Reading a nanobody's interface with a colicin D domain

The target is a colicin D domain-containing protein from Enterobacterales, and the sequence shown may be just one domain of it.

Target sequence: VIFVISDTKKNRETLTKFRDAIEEHLSDKDTVEKGTYRREKGSKVYFNPNTMNVVIIKSNGEFLSGWKINPDADNGRIYLETGEL

The site takes in the target's stretch from L26 to K34, a patch around F47 and P49, and the segment from L80 to E84. The binder is a nanobody, numbered sequentially rather than by an antibody scheme.

Starting nanobody: QVQLVESGGGLVQVGGSLRLSCVVSGSTISDKIMGWYRQAPGKRREMVADIYSDGRTYYAGSVKGRFTISRDNAKKTSYLQMNNVKPEDTGVYYCRLYKKTSYWGQGTQVTVSS

Predicted structure:
């Protein structure tokens, strides 16, 4: 699960690892831009079909959210079938 | 320059079948997703089917069991086999080739008559 942490200096190692994971996801050759996120207009949805992770980036380029798509859950299946989050 | 050209659209009776084709020029397709989308008048363009480079497929719930997406990487072509068509399948069907960049065809009209 990829998540933006709003904490301070004592979480620097965790924040660095989290940022690195997001950057690795976005730069992965197999990551595709697929679908939409209804709760944030203008955002972009980046999906990796090998890891099943999604990352949502705001129109201003900031990270919004990320998680692993579960194809066996209704919301994960709907995303895969329609692109809607 | 990448171009996608759809063909095979037309008039089809309810319960009938139609096969759409999408030929890609100016790019390989083997490492990309091929998709089919459709748009009925007054509605948003909606996903119909995707086929991934590894062969995985996903279908909109409304077309599962009736439509089949396939690809021929050597011919740079994607196909959408539409069986047992319904009036709600009427619309313009668009081919999509995508990874981080998306390319779209101009669309082909499918009209299902009763």
């Amino acid at each position: 699960v990829i998540f933006v942490i709003s904490d301070t200096k004592k979480n620097r190692e965790t924040l660095t690892k989290f940022r690195d994971a997001i950057e690795e996801h976005l730069s992965d050759k197999d990551t595709v831009e697929k679908g939409t996120y209804r709760r944030e207009k203008g955002s972009k949805v980046y999906f990796n079909p090998n890891t099943m992770n999604v990352v949502i980036i705001k129109s201003n380029g900031e990270f919004l959210s990320g998680w692993k798509i579960n194809p066996d859950a209704d919301n994960g299946r709907i995303y895969l079938e329609t692109g809607e989050l | 320059q990448v171009q996608l050209v759809e063909s095979g659209g037309g008039l089809v009776q309810v319960g009938g079948s139609l096969r759409l084709s999408c030929v890609v020029s100016g790019s390989t397709i083997s490492d990309k997703i091929m998709g089919w989308y459709r748009q009925a008048p007054g509605k948003r363009r909606e996903m119909v089917a995707d086929i991934y480079s590894d062969g995985r497929t996903y279908y909109a719930g409304s077309v599962k069991g009736r439509f089949t997406i396939s690809r021929d990487n050597a011919k740079k072509t994607s196909y959408l086999q539409m069986n047992n068509v319904k009036p709600e399948d009427t619309g313009v069907y668009y081919c999509r080739l995508y990874k981080k960049t998306s390319y779209w065809g101009q669309g082909t009209q499918v009209t299902v008559s009763s």

All structures and binding outcomes here come from computation, not measurement. Each round makes its swaps in the parent sequence, the best design so far, and is judged against it. Residues belong to the binder unless called the target's.

Q: Would R56V + K100L make the binder better?

A: Probably not; it looks far worse. In the parent, R56 in CDR2 rests on target P49 and hydrogen-bonds to its backbone, while K100 in CDR3 bonds to the backbone of target L26 and D28. Valine and leucine side chains cannot donate hydrogen bonds, which may be why no reliable pose emerges.

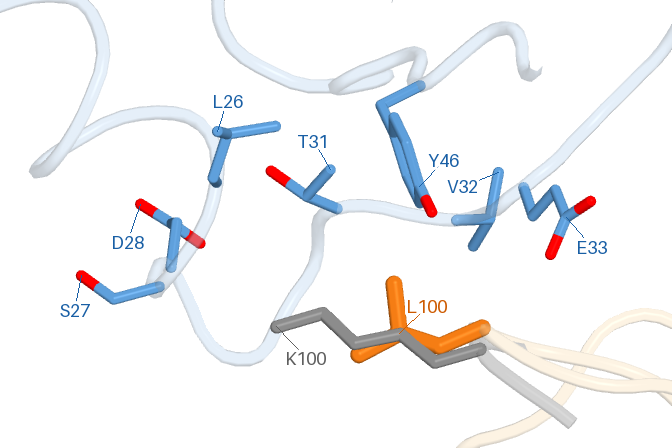
K100L near target L26, D28 and T31, with the old side chain gray, the new one orange and target residues blue. Only one of the repeated predictions is pictured each time, with dashes for its possible hydrogen bonds; the description keeps to bonds found in a majority of the models.

Q: Should I expect Y58I + K99W + K100W to leave binding intact, or change it?

A: Expect a change, much for the worse. Y58 in CDR2 lies against target L80, and the two CDR3 lysines hold backbone between target L26 and E33. The variant cannot be placed with confidence. Adjacent tryptophans may crowd that stretch, though Y58I could also contribute.

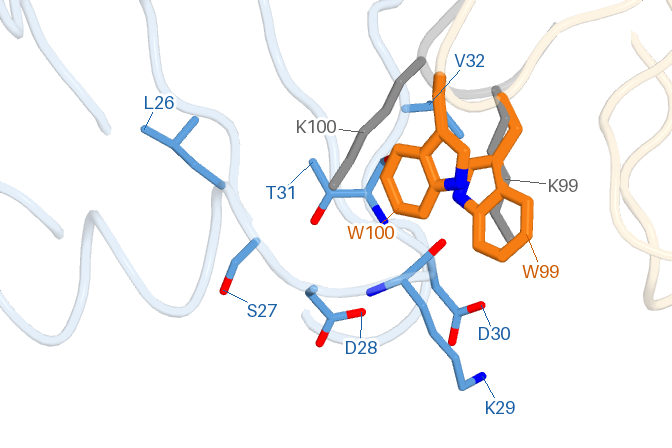
K99W and K100W beside target L26 through V32.

Q: Predict the direction in which K32Y + K99R shifts affinity.

A: Upward; affinity likely rises. R99 gives up lysine's hydrogen bond to the backbone of target K29 but leans on target V32, and its main chain still pairs with target E33. Y98 also gains contact with that glutamate. Position 32 in CDR1 makes no lasting contact either way, so the CDR3 packing is a plausible but unisolated cause. Both swaps carry forward.

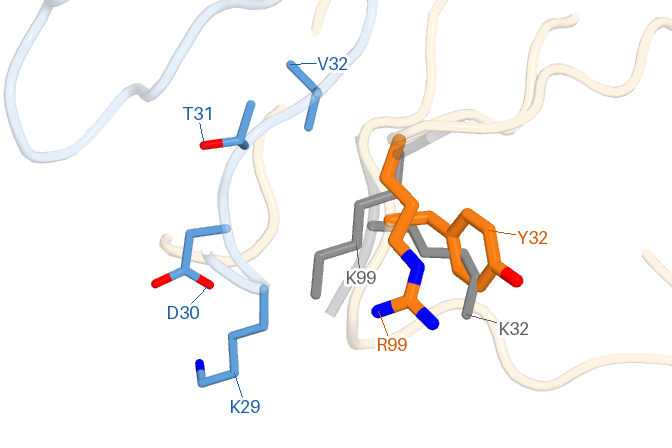
K99R and K32Y with target K29, D30, T31 and V32.

Q: Does binding get worse or better with Y52S + Y58F?

A: Much worse, most likely, and the pose becomes uncertain. Y52 in CDR2 hydrogen-bonds to target K34 and sits against target F47 and P49. Serine is probably too short to do both jobs. Phenylalanine keeps the ring that meets target L80, making Y58F the milder suspect.

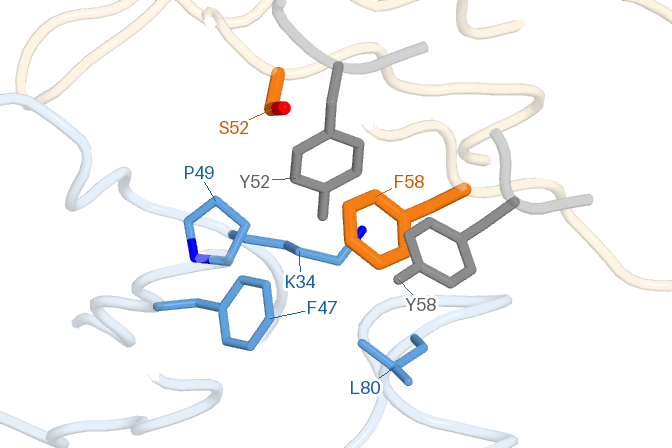
Y52S and Y58F with target K34, F47, P49 and L80.

Q: Would I33T + R99N make the binder better?

A: Probably, yes. T33 in CDR1 only grazes target V32, and N99 no longer packs there, though its backbone bond to target E33 survives. Y98 shifts from target K34 to V32, and R96 gains a hydrogen bond to the target's E33 backbone. Smaller side chains may let CDR3 settle differently. Both swaps join the parent sequence.

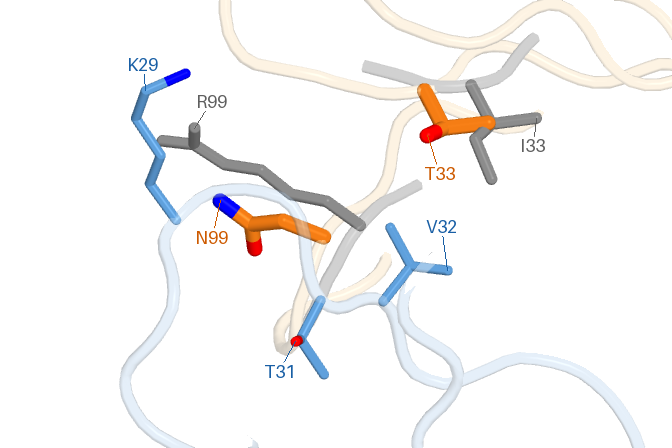
R99N and I33T near target K29, T31 and V32.

Q: Should I expect Y52F + K100M to leave binding intact, or change it?

A: Expect it to become far weaker, with no dependable pose. Phenylalanine lacks the hydroxyl that bonds to target K34. Methionine lacks the amine with which K100 now reaches the backbone of target L26, D28 and T31. Both roughly preserve shape, which suggests that at least one of those polar tips matters.

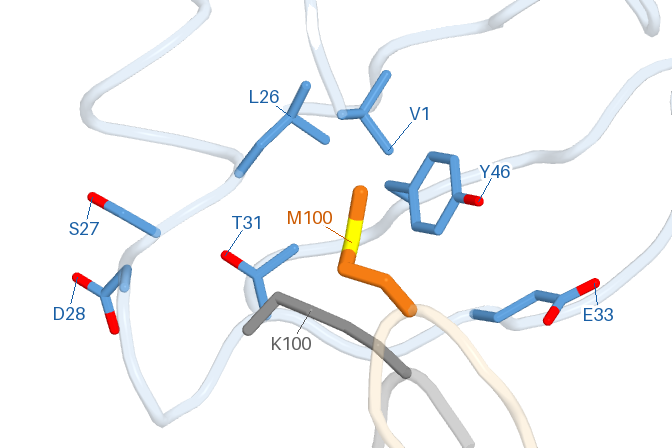
K100M among target L26, D28, T31 and Y46.

Q: Predict the direction in which N99Q + K100Q shifts affinity.

A: Downward; affinity likely drops steeply, and no convincing complex forms in the model. Glutamine at 99 could in principle keep the main-chain bond to target E33. At 100 it can donate hydrogen bonds but has no charge, so the target's backbone carbonyls may favor lysine's positive amine.

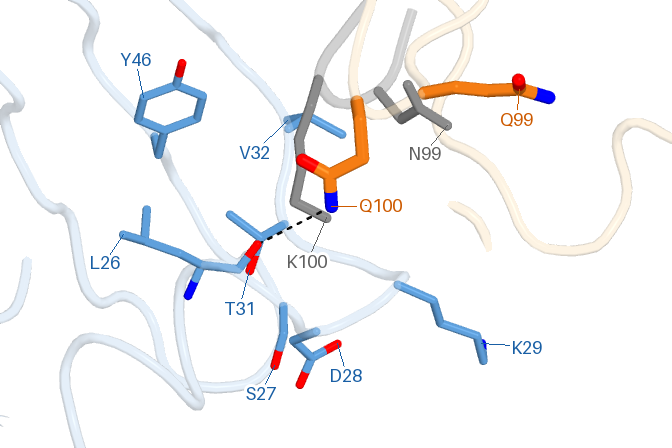
N99Q and K100Q beside target L26, D28, T31 and V32.

Q: Is binding worse or better with Y52D + Y98M?

A: Far worse, most likely; the placement is unreliable. Aspartate might attract target K34, but it has no ring to cover target F47 and P49. Methionine meanwhile replaces the CDR3 ring lying on target V32 and E33. Either change could be responsible.

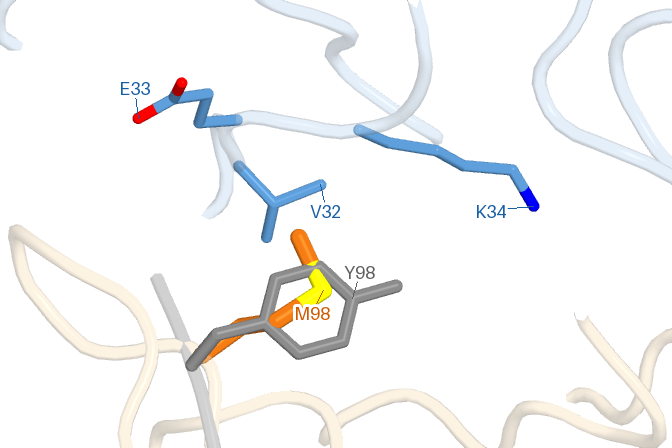
Y98M next to target V32, E33 and K34.

Q: Would D50Y + Y59G + R96D make the binder better?

A: Probably not; it looks much worse and lacks a trustworthy pose. D50Y removes the CDR2 salt bridge to target K34. R96D replaces a donor to the target's E33 backbone with an acid that may repel that glutamate. Y59 only brushes target E81, though glycine could loosen CDR2.

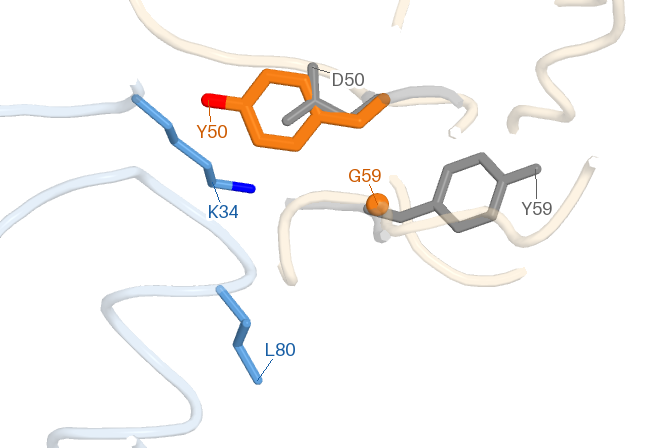
D50Y and Y59G with target K34 and L80.

Q: Should I expect D50Q + Y59H + N99H to leave binding intact, or change it?

A: Expect a large change for the worse, with the pose unresolved. Glutamine is polar but cannot form D50's salt bridge to target K34. That shared loss with the previous round points toward the charge, although the histidines, near target E81 and E33, cannot be cleared.

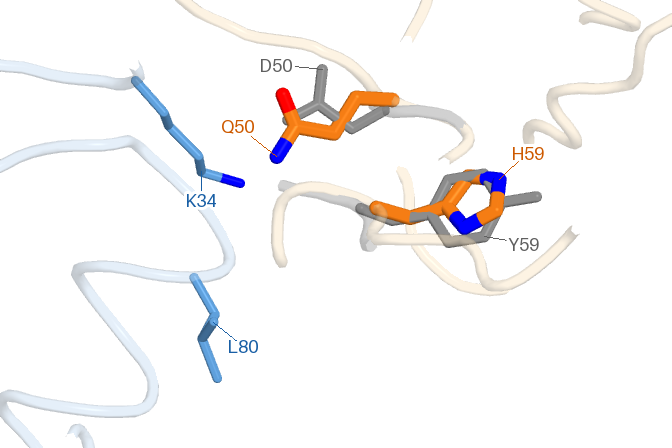
D50Q and Y59H with target K34 and L80.

Q: Predict the direction in which D54E + Y59S + Y98A shifts affinity.

A: Upward; affinity likely rises. E54 in CDR2 skims target P49 as well as N50, and S59, like the tyrosine before it, scarcely meets target E81. A98 gives up most of the packing on target V32 and E33, while S102 gains a hydrogen bond to that glutamate. Removing the ring may make room for this bond. All three swaps carry forward.

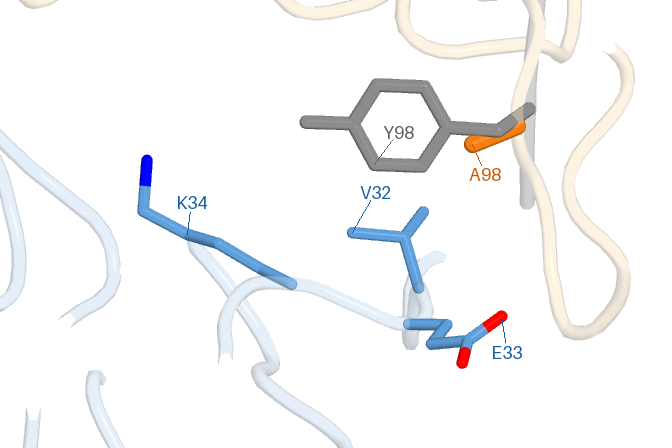
Y98A beside target V32, E33 and K34.

Q: Does Y32K + R56Y + N99G make binding worse or better?

A: Far worse, most likely, with no settled pose. Y32K reverts a position with no stable target contact. Tyrosine may not reproduce R56's bond to the target's P49 backbone, and glycine may make CDR3 too flexible where it pairs with target E33.

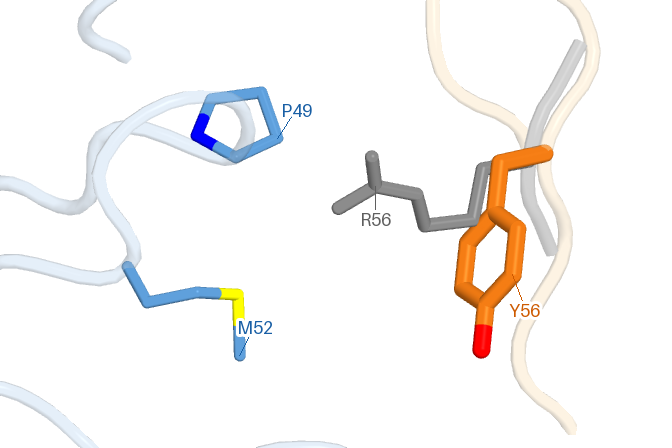
R56Y near target P49 and M52.

Q: Would Y52I + S102T make the binder better?

A: Probably not; it looks far worse, and its position on the target is uncertain. Isoleucine offers target F47 and P49 a nonpolar surface but cannot hydrogen-bond to target K34. Threonine retains the hydroxyl that S102 offers target E33, so suspicion falls mainly on Y52I.

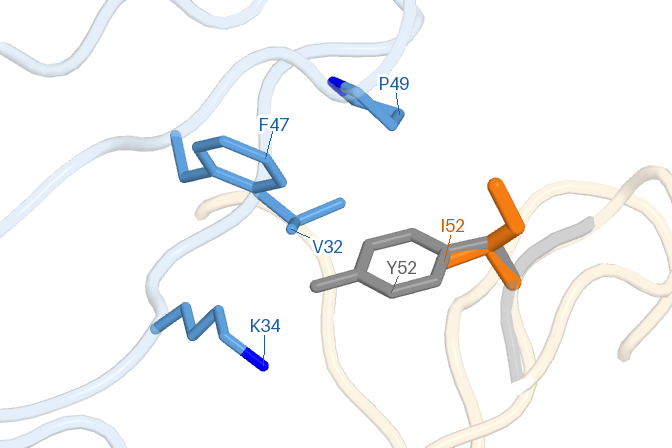
Y52I among target V32, K34, F47 and P49.

Q: Should I expect A98I + N99L to leave binding intact, or change it?

A: Expect a severe loss, with no credible pose. A98 lightly touches target V32 and E33, and N99 bonds to the latter through its main chain. Larger residues have occupied both positions, so size alone is no explanation, and the contacts leave the cause open.

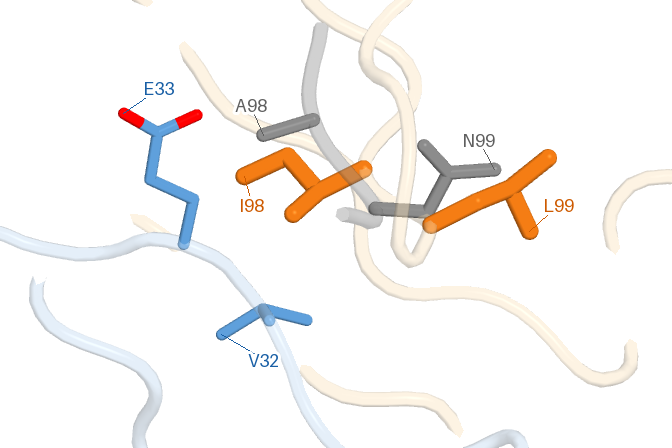
A98I and N99L beside target V32 and E33.

Q: Predict the direction in which S59Y + N99K shifts affinity.

A: Downward; affinity likely drops. Both swaps restore starting residues. Y59 remains at the fringe of target E81, K99 keeps the backbone bond to target E33, and Y52 even adds packing on target V32. These contacts do not account for the decline.

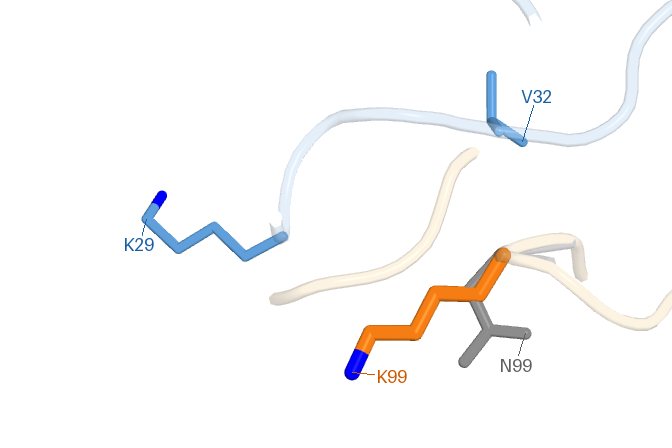
N99K near target K29 and V32.

Q: Does binding get worse or better with Y58L + K100D?

A: Much worse, most likely. The nanobody adopts a different pose: L58 meets target D20 and E24 instead of L80, and D100 lies against target R12. Aspartate cannot replace lysine's hydrogen bond to the target's D28 backbone, which may help explain the move.

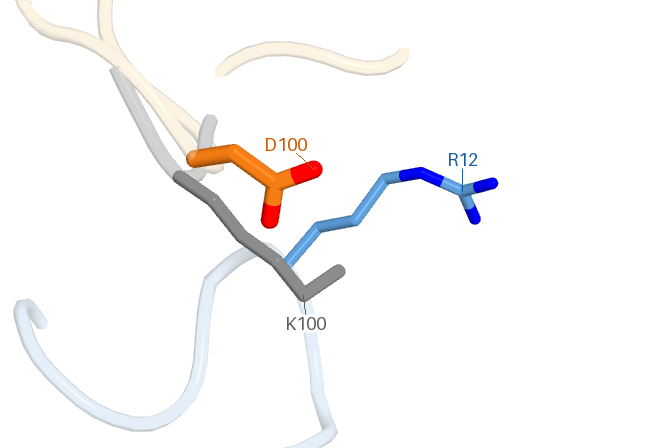
K100D with target R12.

Q: Would T33I + A98Y make the binder better?

A: Probably not; it looks worse. I33 regains its packing on target V32, and Y98 covers target V32, E33 and K34, but S102 loses its hydrogen bond to target E33. This mirrors the round that introduced A98 and suggests that the bond is worth more than the extra packing.

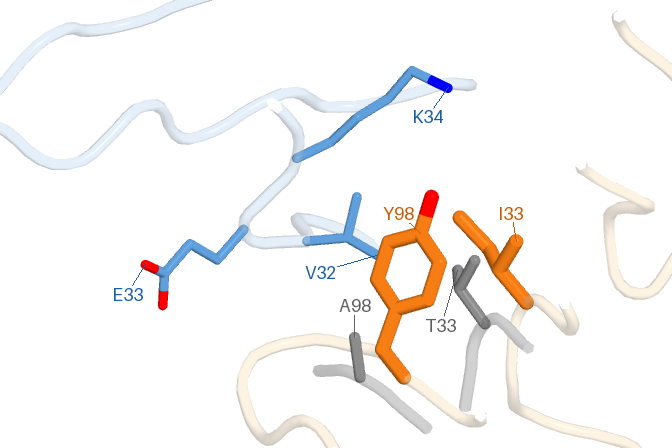
A98Y and T33I with target V32, E33 and K34.

Q: Should I expect R56K + S59R to leave binding intact, or change it?

A: Expect it to stay about the same. K56 keeps the hydrogen bond to the target's P49 backbone without arginine's packing, and R59 makes only glancing contact with target E81. A long, positive donor seems sufficient at 56. The parent sequence is retained.

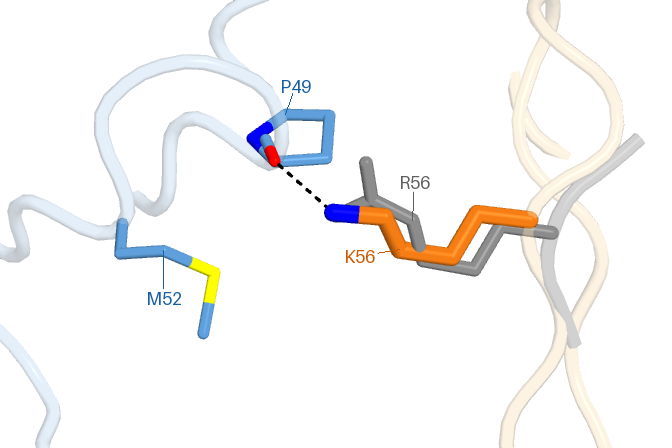
R56K near target P49 and M52.

Q: Predict the direction in which A98Y + N99P + T101N shifts affinity.

A: Downward; affinity likely falls sharply, and no firm pose is found. Proline has no backbone NH and restricts the chain, so it may break position 99's pairing with target E33. Y98 could again displace the S102 bond, while T101 only edges that target glutamate.

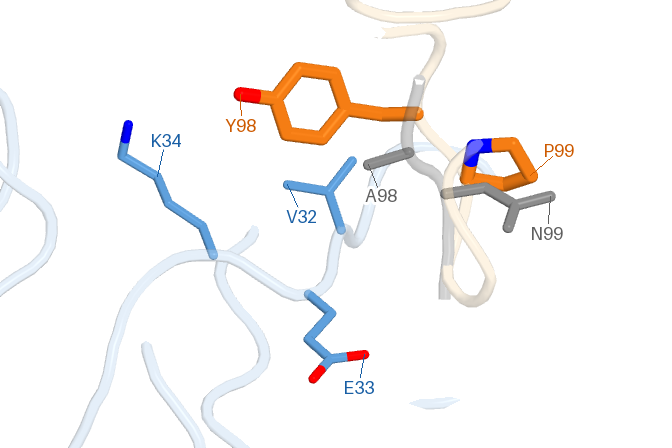
A98Y and N99P beside target V32, E33 and K34.

The best design overall carries K32Y + I33T + D54E + Y59S + Y98A + K99N relative to the start. It is predicted to bind far better, with a confidently modelled interface.

Final nanobody: QVQLVESGGGLVQVGGSLRLSCVVSGSTISDYTMGWYRQAPGKRREMVADIYSEGRTYSAGSVKGRFTISRDNAKKTSYLQMNNVKPEDTGVYYCRLANKTSYWGQGTQVTVSS

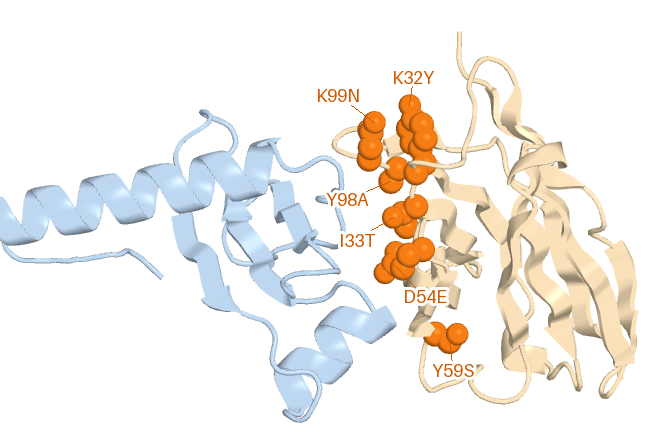
The final complex, with the target pale blue, the binder pale orange and side chains that differ from the start as orange spheres.

Because every round combines swaps, what this target wants is inferred from patterns. In CDR2, the predictions favor an acid at 50 for target K34, tyrosine at 52 to bond with that lysine and cover target F47 and P49, and arginine or lysine at 56 for the target's P49 backbone. Y58 on target L80 is worth keeping, though its replacements always accompany other suspect swaps.

In CDR3, they favor lysine at 100 for the backbone around target D28, and R96, N99 and S102 for hydrogen bonds to target E33, with a small alanine at 98 beside them and threonine at 33 in CDR1. The framework contributes contacts that no round tests: M47 on target E81 and T82, and salt bridges from K64 to target E81 and from R44 to target E84, although R44 also sits near the like-charged target R38.

The predictions argue against removing the charge at 50 or 100, replacing Y52, putting proline or glycine at 99, and adding bulk at 33 and 98 merely to touch more of the target.